The target is the head-tail connector protein from *Secundilactobacillus kimchicus*, possibly one domain of it.

Target sequence: MSETSLDDLKVSLRIDGTNSDDMLTRFIETAESFIKNAINSTDDVSDFVAQDKVKPLFETAVIALASVYYEYRSAVSPYSANVVNLSVNAIIGQLRGLYDTYSERGGFCEKS

Parent nanobody, with residues numbered straight along the chain: QVQLVESGGGLVQAGGSLRLSCAASGRIFDNSFMAWFRQAPGKEREFVAAVLGRDFADYADSVKGRFTISRDNAKNTVFLQMNSLKPEDTAVYYCAALVPVLRGGIIEVEDYWGQGTQVTVSS

Backbone model:
């Protein structure tokens, strides 16, 4: 988990200061674990999600899901997370497709 | 789908203790957000306590040090131990879960609420 993800989440949620950092870090860690499992339920995908081609997509999905955790904790009423679901599901589809290519060769390789 | 069933509410004298339970059925994973909220008559529902993942707990300032949330890893059950109860703790207590699930390659974020259990703290 990177401090860049924490900073990006704080910007997205309009959070100033550091009082929530421990809570937000845990939301990010939990979301990372879930998104990694969604890419592949048995493989360790840590090297895959660290790839320059993949990392922005992965972090976008993580931030979206972590934001839902924060909004749920902060809200006094239940509501639908349908907008978050659409964003995350589009990204998961891309990540799973990229992972199929990546895992076939042990990395990103281009056929000539 | 998940069902949440609260138990353990009741009437107690100020200074007393109660332990609430919330049993969850269905798919509750380590990455679920499980929480207690409460609502007193004529007031807005407010956050009380939450557990996220296996070991992170968070509390509203008004209950910190008096209430303890815990999770039974084996049974998908969340407990709220309420000590040193005050009349202002009187409310309907709701168990809630925010559950990300993976279905056929699609992530859905599901929101579940129990029916509530009454806690009444007398002077």
């Amino acid at each position: 988990m990177s401090e860049t993800s924490l900073d990006d989440l704080k910007v997205s949620l309009r959070i100033d200061g550091t009082n929530s950092d421990d809570m937000l870090t845990r939301f990010i860690e939990t979301a990372e674990s879930f998104i990694k499992n969604a890419i592949n339920s048995t493989d360790d995908v840590s090297d895959f999600v660290a790839q320059d081609k993949v990392k922005p997509l992965f972090e976008t999905a993580v931030i979206a899901l972590a934001s839902v955790y924060y909004e749920y904790r902060s809200a006094v009423s239940p509501y639908s997370a349908n907008v978050v679901n659409l964003s995350v599901n589009a990204i998961i589809g891309q990540l799973r497709g990229l992972y199929d290519t990546y895992s076939e060769r042990g990395g990103f390789c281009e056929k000539s | 789908q998940v069902q949440l069933v609260e138990s353990g509410g009741g009437l107690v004298q100020a200074g007393g203790s109660l332990r609430l339970s919330c049993a969850a059925s269905g798919r509750i994973f380590d990455n679920s957000f499980m929480a207690w909220f409460r609502q007193a008559p004529g007031k807005e529902r407010e956050f009380v306590a939450a557990v996220l993942g296996r070991d992170f707990a968070d509390y509203a300032d008004s209950v910190k040090g008096r209430f303890t949330i815990s999770r039974d890893n084996a049974k998908n059950t969340v407990f709220l131990q309420m000590n040193s109860l005050k009349p202002e703790d009187t409310a309907v207590y709701y168990c809630a879960a925010l559950v990300p699930v993976l279905r056929g390659g699609i992530i859905e974020v599901e929101d579940y609420w129990g029916q509530g259990t009454q806690v009444t703290v007398s002077s």

Both the structures and the changes in binding described here come from computation; none of them was measured.

## Round 1: position 58

What happens when Asp58, in CDR2 of the binder, is replaced, Asp58 to Arg?

The replacement is predicted to diminish binding, so the parent sequence stays as it is. Asp58 forms a salt bridge with the target's Arg73. With arginine there, the model can't place the new side chain with confidence. The likely reason is charge: two positive side chains repel each other where an opposite pair had attracted.

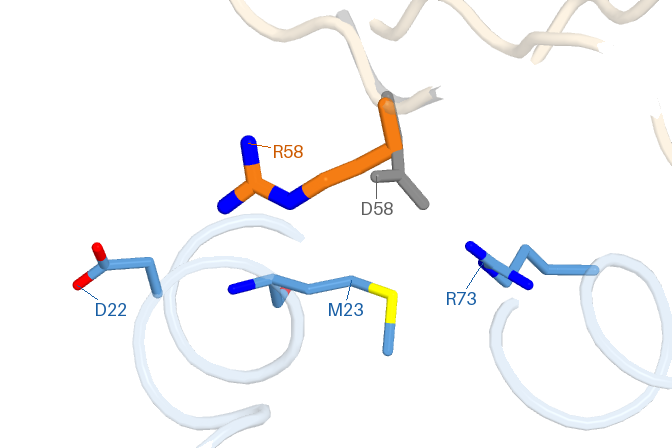
Asp58 to Arg, with the old side chain in gray, the new one in orange and target residues Asp22, Met23 and Arg73 in blue; the variant is laid onto the earlier pose. Here and below, any dashes link polar atoms that lie close in one sampled model; the discussion ignores those that don't recur across predictions.

## Round 2: positions 106 and 107

Two neighbors in CDR3 are each trimmed slightly, Ile106 to Val and Ile107 to Val. How does the pair fare?

It ranks higher than the parent sequence, and both valines are carried forward. At 106, packing against the target's Asn89 fades to a faint touch. At 107, valine still packs against Phe34 and Ile92, adds Val88, and keeps its backbone hydrogen bond to Asn89. Elsewhere, the binder's Phe33 and Leu52 now reach Tyr69, and the backbone of Gly105 hydrogen-bonds to Arg96. The smaller side chains may let the loop settle more closely, but the round can't say which valine matters more.

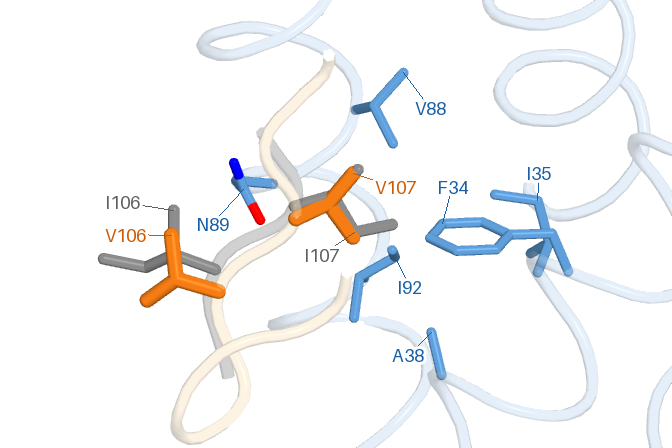
Ile106 to Val and Ile107 to Val, near target residues Phe34, Ile35, Ala38, Val88, Asn89 and Ile92.

## Round 3: position 111

Asp111 lies late in CDR3. Would a positive side chain serve there, Asp111 to Lys?

This replacement comes out behind in the prediction and is dropped. Asp111 packs against the target's Tyr72, while the lysine has no reliably modelled position. Reversing the charge is a plausible cause, but the listed contacts show no charged partner for Asp111, so they don't settle the matter.

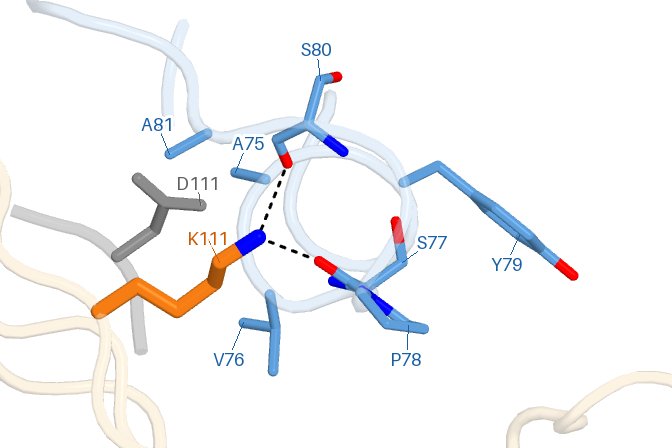
Asp111 to Lys, near target residues Ala75, Val76, Ser77, Pro78, Tyr79, Ser80 and Ala81.

## Round 4: positions 58 and 98

Now serine goes into two loops at once: Asp58 to Ser in CDR2 and Leu98 to Ser in CDR3. What does the prediction say?

Together they are predicted to be severely damaging, and neither is kept. Asp58 holds its salt bridge with Arg73, and Leu98 packs against Val68, Tyr69 and Tyr72 of the target. Neither serine is placed with any certainty. Serine is uncharged and small, so it probably replaces neither the charge at 58 nor the greasy bulk at 98. How the harm divides between them is unknown.

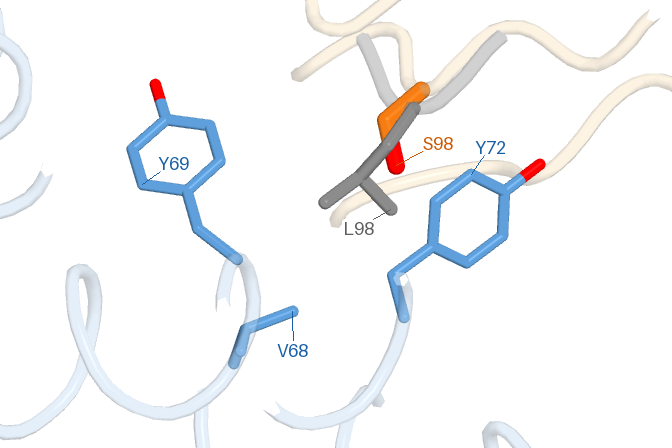
Leu98 to Ser, near target residues Val68, Tyr69 and Tyr72, with the variant laid onto the earlier pose.

## Round 5: positions 31 and 52

Asn31 sits in CDR1 and Leu52 in CDR2. Does binding shift with Asn31 to Thr and Leu52 to Ile?

The pair is predicted to be tolerated, ending about level with the parent sequence, which stays unchanged. Asn31 packs against the target's Thr30 and makes a backbone hydrogen bond to Tyr69; threonine keeps both and adds Phe34. Leu52 packs against Phe27, Thr30 and Tyr69, whereas isoleucine packs against Arg26 and Phe27. Farther off, Phe37 loses Ala75, and Gly105 loses its backbone hydrogen bond to Arg96. Gains and losses may simply offset each other.

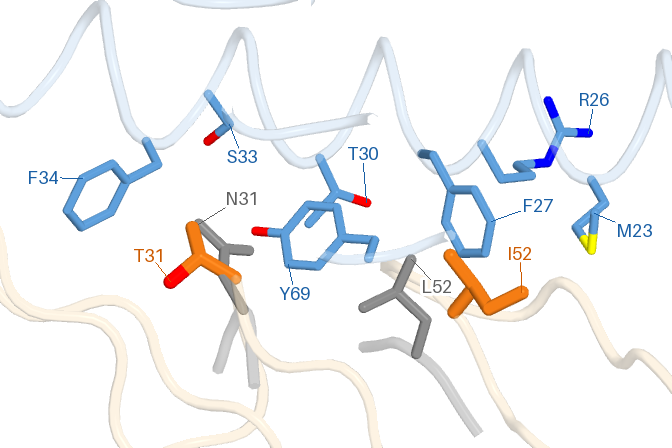
Asn31 to Thr and Leu52 to Ile, near target residues Met23, Arg26, Phe27, Thr30, Ser33, Phe34 and Tyr69.

## Round 6: positions 56 and 58

Both changes here are modest and both fall in CDR2: Phe56 to Tyr and Asp58 to Glu. Is the interface indifferent to them?

No: the pair ranks lower, and the parent sequence is retained. Yet the direct contacts survive. Tyrosine still packs against the target's Met23 and Arg26, as phenylalanine did, and glutamate keeps the salt bridge with Arg73 while also packing against Met23. What disappears is nearby, where the binder's Phe33 and Leu52 both lose Tyr69. Glutamate's extra length may disturb its surroundings, but the pairing leaves that unproven.

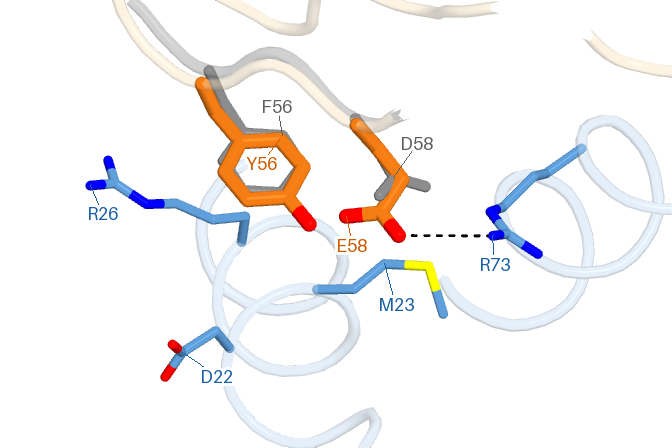
Phe56 to Tyr and Asp58 to Glu, near target residues Asp22, Met23, Arg26 and Arg73.

## Round 7: positions 33 and 98

What becomes of the design when Phe33 in CDR1 and Leu98 in CDR3 change together, Phe33 to Ala and Leu98 to Glu?

Binding is predicted to diminish greatly, and both replacements are discarded. Phe33 packs against the target's Phe27, Tyr69, Tyr72 and Arg73; Leu98 packs against Val68, Tyr69 and Tyr72. Neither new side chain gets a dependable position. Alanine gives up aromatic bulk, and glutamate probably brings a charge into a largely nonpolar setting.

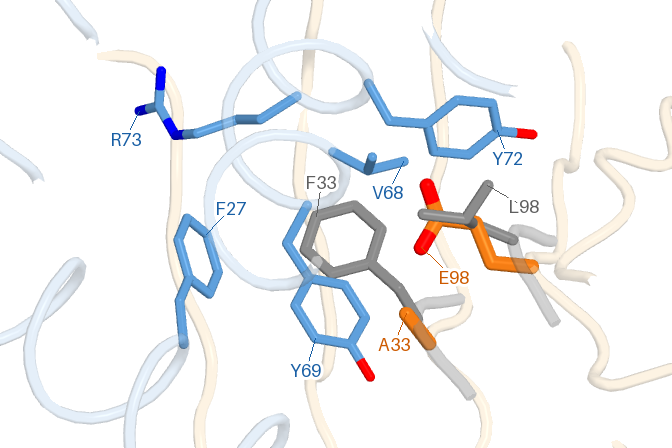
Phe33 to Ala and Leu98 to Glu, near target residues Phe27, Val68, Tyr69, Tyr72 and Arg73, with the variant laid onto the earlier pose.

## Round 8: position 33

How much of that depends on CDR1 alone, with Phe33 to Ala as the only replacement?

On its own it is still predicted to be damaging, though less drastically than the pair, and it isn't adopted. All four contacts of Phe33, with Phe27, Tyr69, Tyr72 and Arg73, vanish, and alanine makes no lasting ones. The binder's Asp111 also stops packing against Tyr72. Losing a large aromatic ring is the probable cause. The gap between the two rounds suggests that Leu98 to Glu added harm of its own.

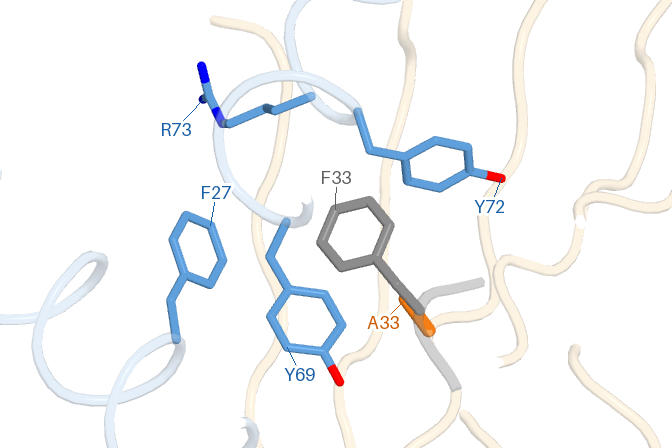
Phe33 to Ala, near target residues Phe27, Tyr69, Tyr72 and Arg73.

## Round 9: positions 31 and 58

Can acidic side chains of glutamate's length work in both CDR1 and CDR2, through Asn31 to Glu and Asp58 to Glu?

The double replacement comes out behind, so the parent sequence stands. Asn31 had packed against the target's Thr30 and made a backbone hydrogen bond to Tyr69. Glu31 only grazes Thr30, Ser33 and Tyr69, and the hydrogen bond is gone. Glu58 keeps its salt bridge with Arg73 and packs against Met23 and Arg73, while Leu52 loses Tyr69. The weaker contacts at 31 probably contribute, but the round doesn't isolate them.

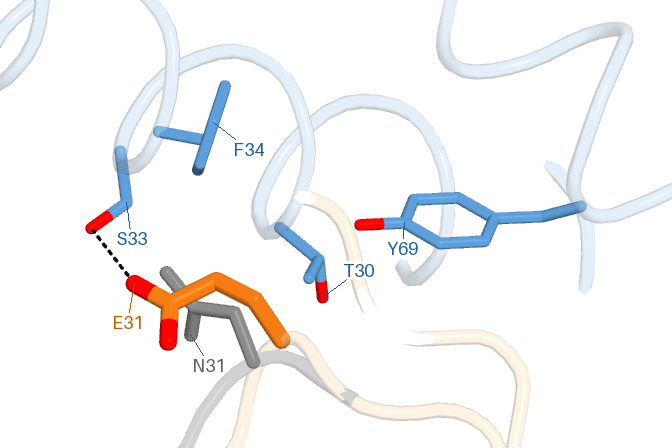
Asn31 to Glu, near target residues Thr30, Ser33, Phe34 and Tyr69.

## Round 10: positions 58 and 102

Asp58 to Glu is tried once more, this time with a CDR3 change, Leu102 to Arg. Where does this combination land?

It ranks far lower, and nothing is carried forward. The parent sequence has the salt bridge from Asp58 to Arg73 and packs Leu102 against the target's Ala38. In the variant, neither side chain can be placed reliably. A long, charged arginine is probably a poor substitute for leucine beside a small nonpolar alanine, though the shared blame can't be divided.

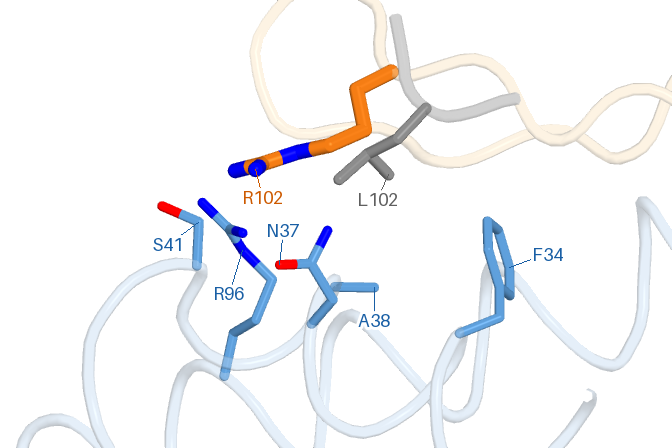
Leu102 to Arg, near target residues Phe34, Asn37, Ala38, Ser41 and Arg96.

## Round 11: position 33

Back in CDR1, what if the ring stays and gains a hydroxyl, Phe33 to Tyr?

This replacement is predicted to be advantageous, and Tyr33 joins the parent sequence. It still packs against the target's Phe27, Tyr69 and Tyr72, but no longer against Arg73, and Leu52 loses Tyr69. The contact list therefore shows only losses and doesn't explain the gain. The safe reading is that an aromatic ring is retained and its added polarity is accepted.

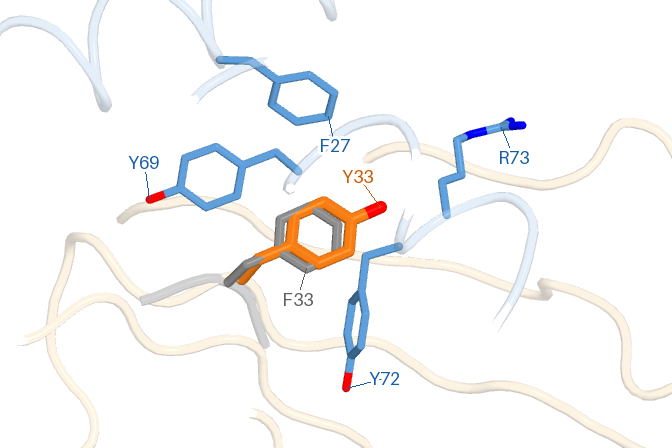
Phe33 to Tyr, near target residues Phe27, Tyr69, Tyr72 and Arg73.

## Round 12: position 100

Does CDR3 need its proline, or will another nonpolar side chain do, Pro100 to Ile?

The prediction sees next to no difference, and the parent sequence keeps its proline. Both residues pack against the target's Phe34, Leu65 and Tyr69. Val107 additionally packs against Asn89 in the variant, without a visible benefit. Since both side chains are nonpolar, this patch can probably accept either.

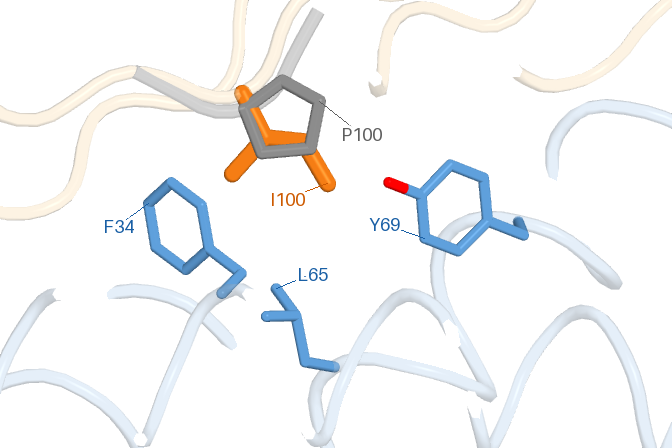
Pro100 to Ile, near target residues Phe34, Leu65 and Tyr69.

## Round 13: positions 31 and 101

Asn31 to Thr returns in CDR1, now joined by Val101 to Gly in CDR3. What does this pairing do?

It is predicted to boost binding, and both replacements are carried forward. Thr31 packs against the target's Thr30 and Phe34 and keeps the backbone hydrogen bond to Tyr69. Position 101 only skims Phe34, before and after. Leu52 regains Tyr69, while Phe56 loses Asp22. Threonine's added packing is a reasonable part of the explanation, but glycine's share can't be separated.

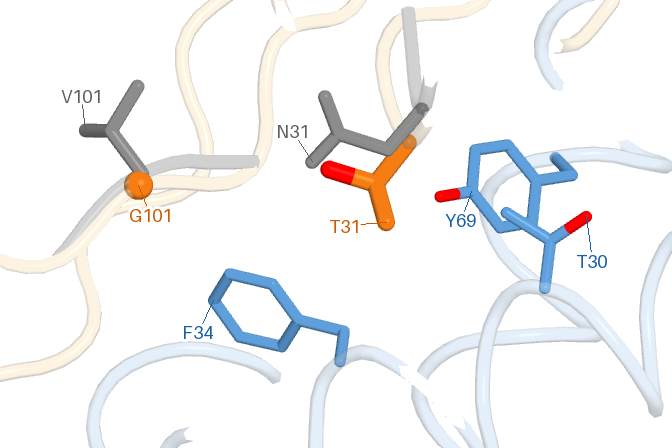
Asn31 to Thr and Val101 to Gly, near target residues Thr30, Phe34 and Tyr69.

## Round 14: position 33

With tyrosine now in CDR1, how does the design respond to Tyr33 to Ala?

The replacement ranks lower and is rejected. Tyr33 packs against the target's Phe27, Tyr69 and Tyr72; alanine keeps only Tyr72. Asp111 again loses its packing against Tyr72. As with phenylalanine earlier, the missing aromatic bulk is the likely reason.

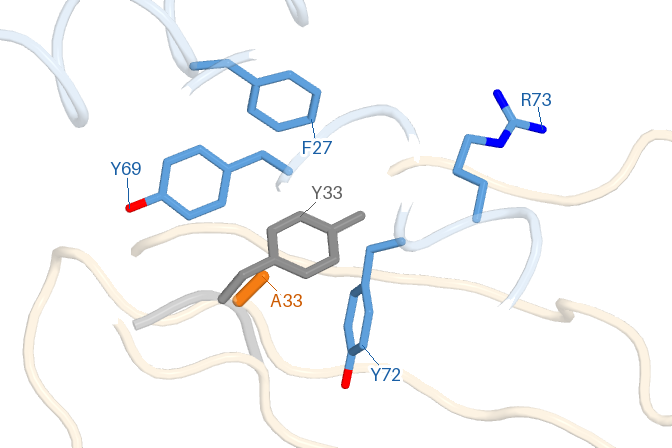
Tyr33 to Ala, near target residues Phe27, Tyr69, Tyr72 and Arg73.

## Round 15: positions 32 and 109

One replacement is in CDR1, Ser32 to Asp, and the other in CDR3, Val109 to Ile. What is their joint effect?

The pair comes out ahead in the prediction, and both enter the parent sequence. Position 32 has no lasting target contact with either residue. At 109, the backbone hydrogen bond to the target's Asn85 remains, and isoleucine adds packing against Leu65, Ala81 and Asn85. Phe37 gains Tyr72, while Pro100 loses Tyr69. Isoleucine's larger nonpolar surface plausibly helps, but a contribution from Asp32 can't be excluded.

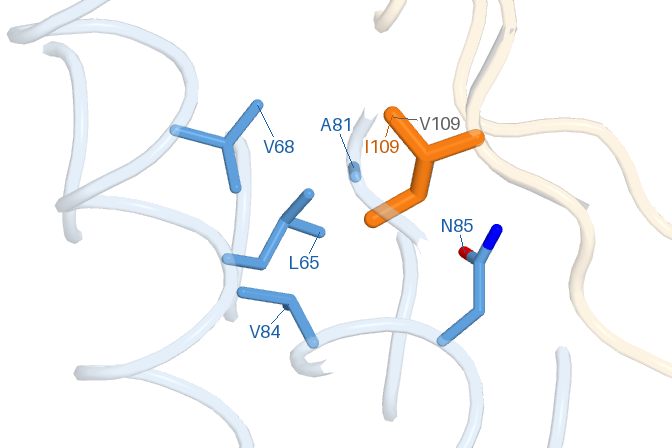
Val109 to Ile, near target residues Leu65, Val68, Ala81, Val84 and Asn85.

## Round 16: positions 98 and 111

Two CDR3 positions change together, Leu98 to Thr and Asp111 to Glu. Can these closer relatives stand in?

They are predicted to be heavily damaging, and the parent sequence is unchanged. Leu98 packs against the target's Val68, Tyr69 and Tyr72; threonine keeps only Tyr72. Asp111 packs against Tyr72, Pro78 and Tyr79, and its side chain hydrogen-bonds to the backbone of Tyr79. Glutamate keeps Tyr72 and Pro78 but loses both interactions with Tyr79. A new backbone hydrogen bond from Ala97 to Tyr72 doesn't make up the difference, and Phe37 loses Tyr72. Threonine's smaller nonpolar surface is one likely factor.

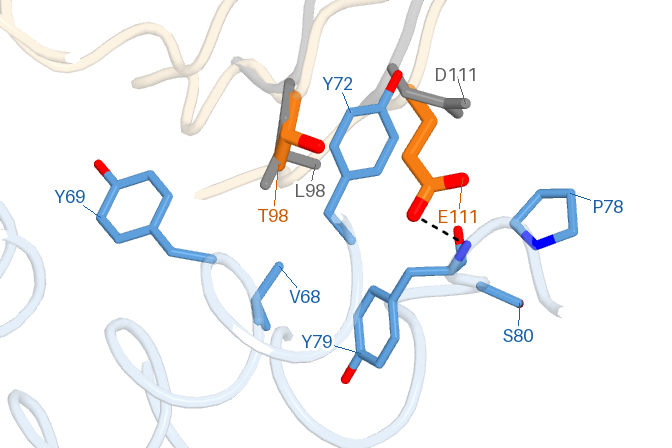
Leu98 to Thr and Asp111 to Glu, near target residues Val68, Tyr69, Tyr72, Pro78, Tyr79 and Ser80.

## Round 17: positions 107 and 109

How does the far end of CDR3 take to polar side chains, Val107 to Thr and Ile109 to Asn?

Poorly: binding is predicted to fall a long way, and both are left out. Val107 packs against the target's Phe34, Val88 and Ile92 and has a backbone hydrogen bond to Asn89. Ile109 packs against Leu65, Ala81 and Asn85 and has a backbone hydrogen bond to Asn85. Neither replacement keeps a steady contact. The salt bridge from Asp55 to Arg26 also disappears. Polar side chains probably suit these nonpolar surroundings badly.

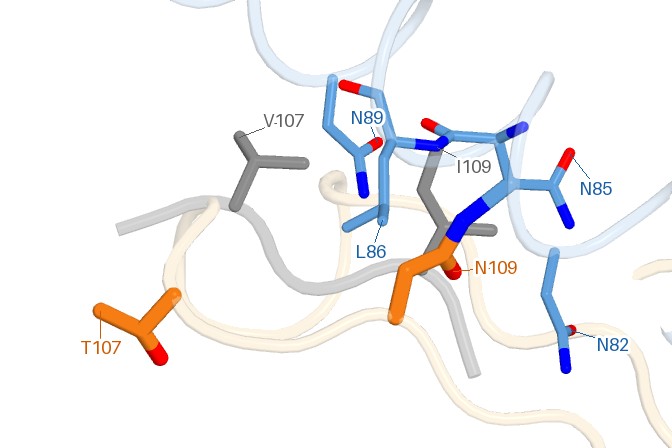
Val107 to Thr and Ile109 to Asn, near target residues Asn82, Asn85, Leu86 and Asn89, with the old binder laid onto the new pose.

## The design that leads

The best design overall is the parent sequence as it stood after round 15. It carries Asn31 to Thr, Ser32 to Asp, Phe33 to Tyr, Val101 to Gly, Ile106 to Val, Ile107 to Val and Val109 to Ile. It is predicted to bind far better than the starting nanobody, with moderate confidence in the modelled interface.

Final sequence: QVQLVESGGGLVQAGGSLRLSCAASGRIFDTDYMAWFRQAPGKEREFVAAVLGRDFADYADSVKGRFTISRDNAKNTVFLQMNSLKPEDTAVYYCAALVPGLRGGVVEIEDYWGQGTQVTVSS

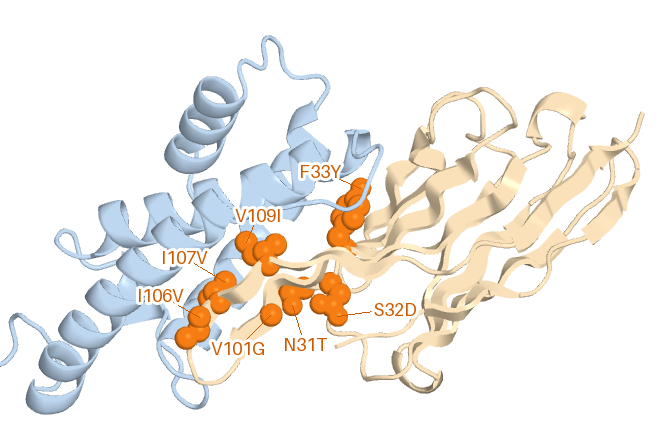
The whole final complex, with the target in pale blue, the binder in pale orange and the side chains that differ from the start as orange spheres.

## What this target wants from a binder

The predictions favor a nonpolar core flanked by well-placed acids. In CDR1, position 33 wants an aromatic ring: tyrosine outranks phenylalanine, and alanine loses against both. Threonine suits position 31, although its gain came alongside glycine at 101.

In CDR3, leucine at 98 looks important, since serine, glutamate and threonine all appear in sharply worse pairs. Valine at 107 and isoleucine at 109 fit the nonpolar stretch around Phe34, Leu65, Ala81, Val88 and Ile92, and polar replacements made together there fare badly. Leucine is the safer choice at 102, though arginine was tried only in a pair. Position 100 accepts proline or isoleucine.

Among the acids, Asp58 faces Arg73 and should stay: arginine fails alone, while serine and glutamate appear only in losing pairs. Asp111 is also worth keeping, because lysine fails alone and glutamate belongs to a losing pair. Asp55, which pairs with Arg26, was never varied.

The main things to avoid are a positive charge at 58 or 111, the loss of the ring at 33, and polar or charged side chains where CDR3 meets the target's nonpolar surface.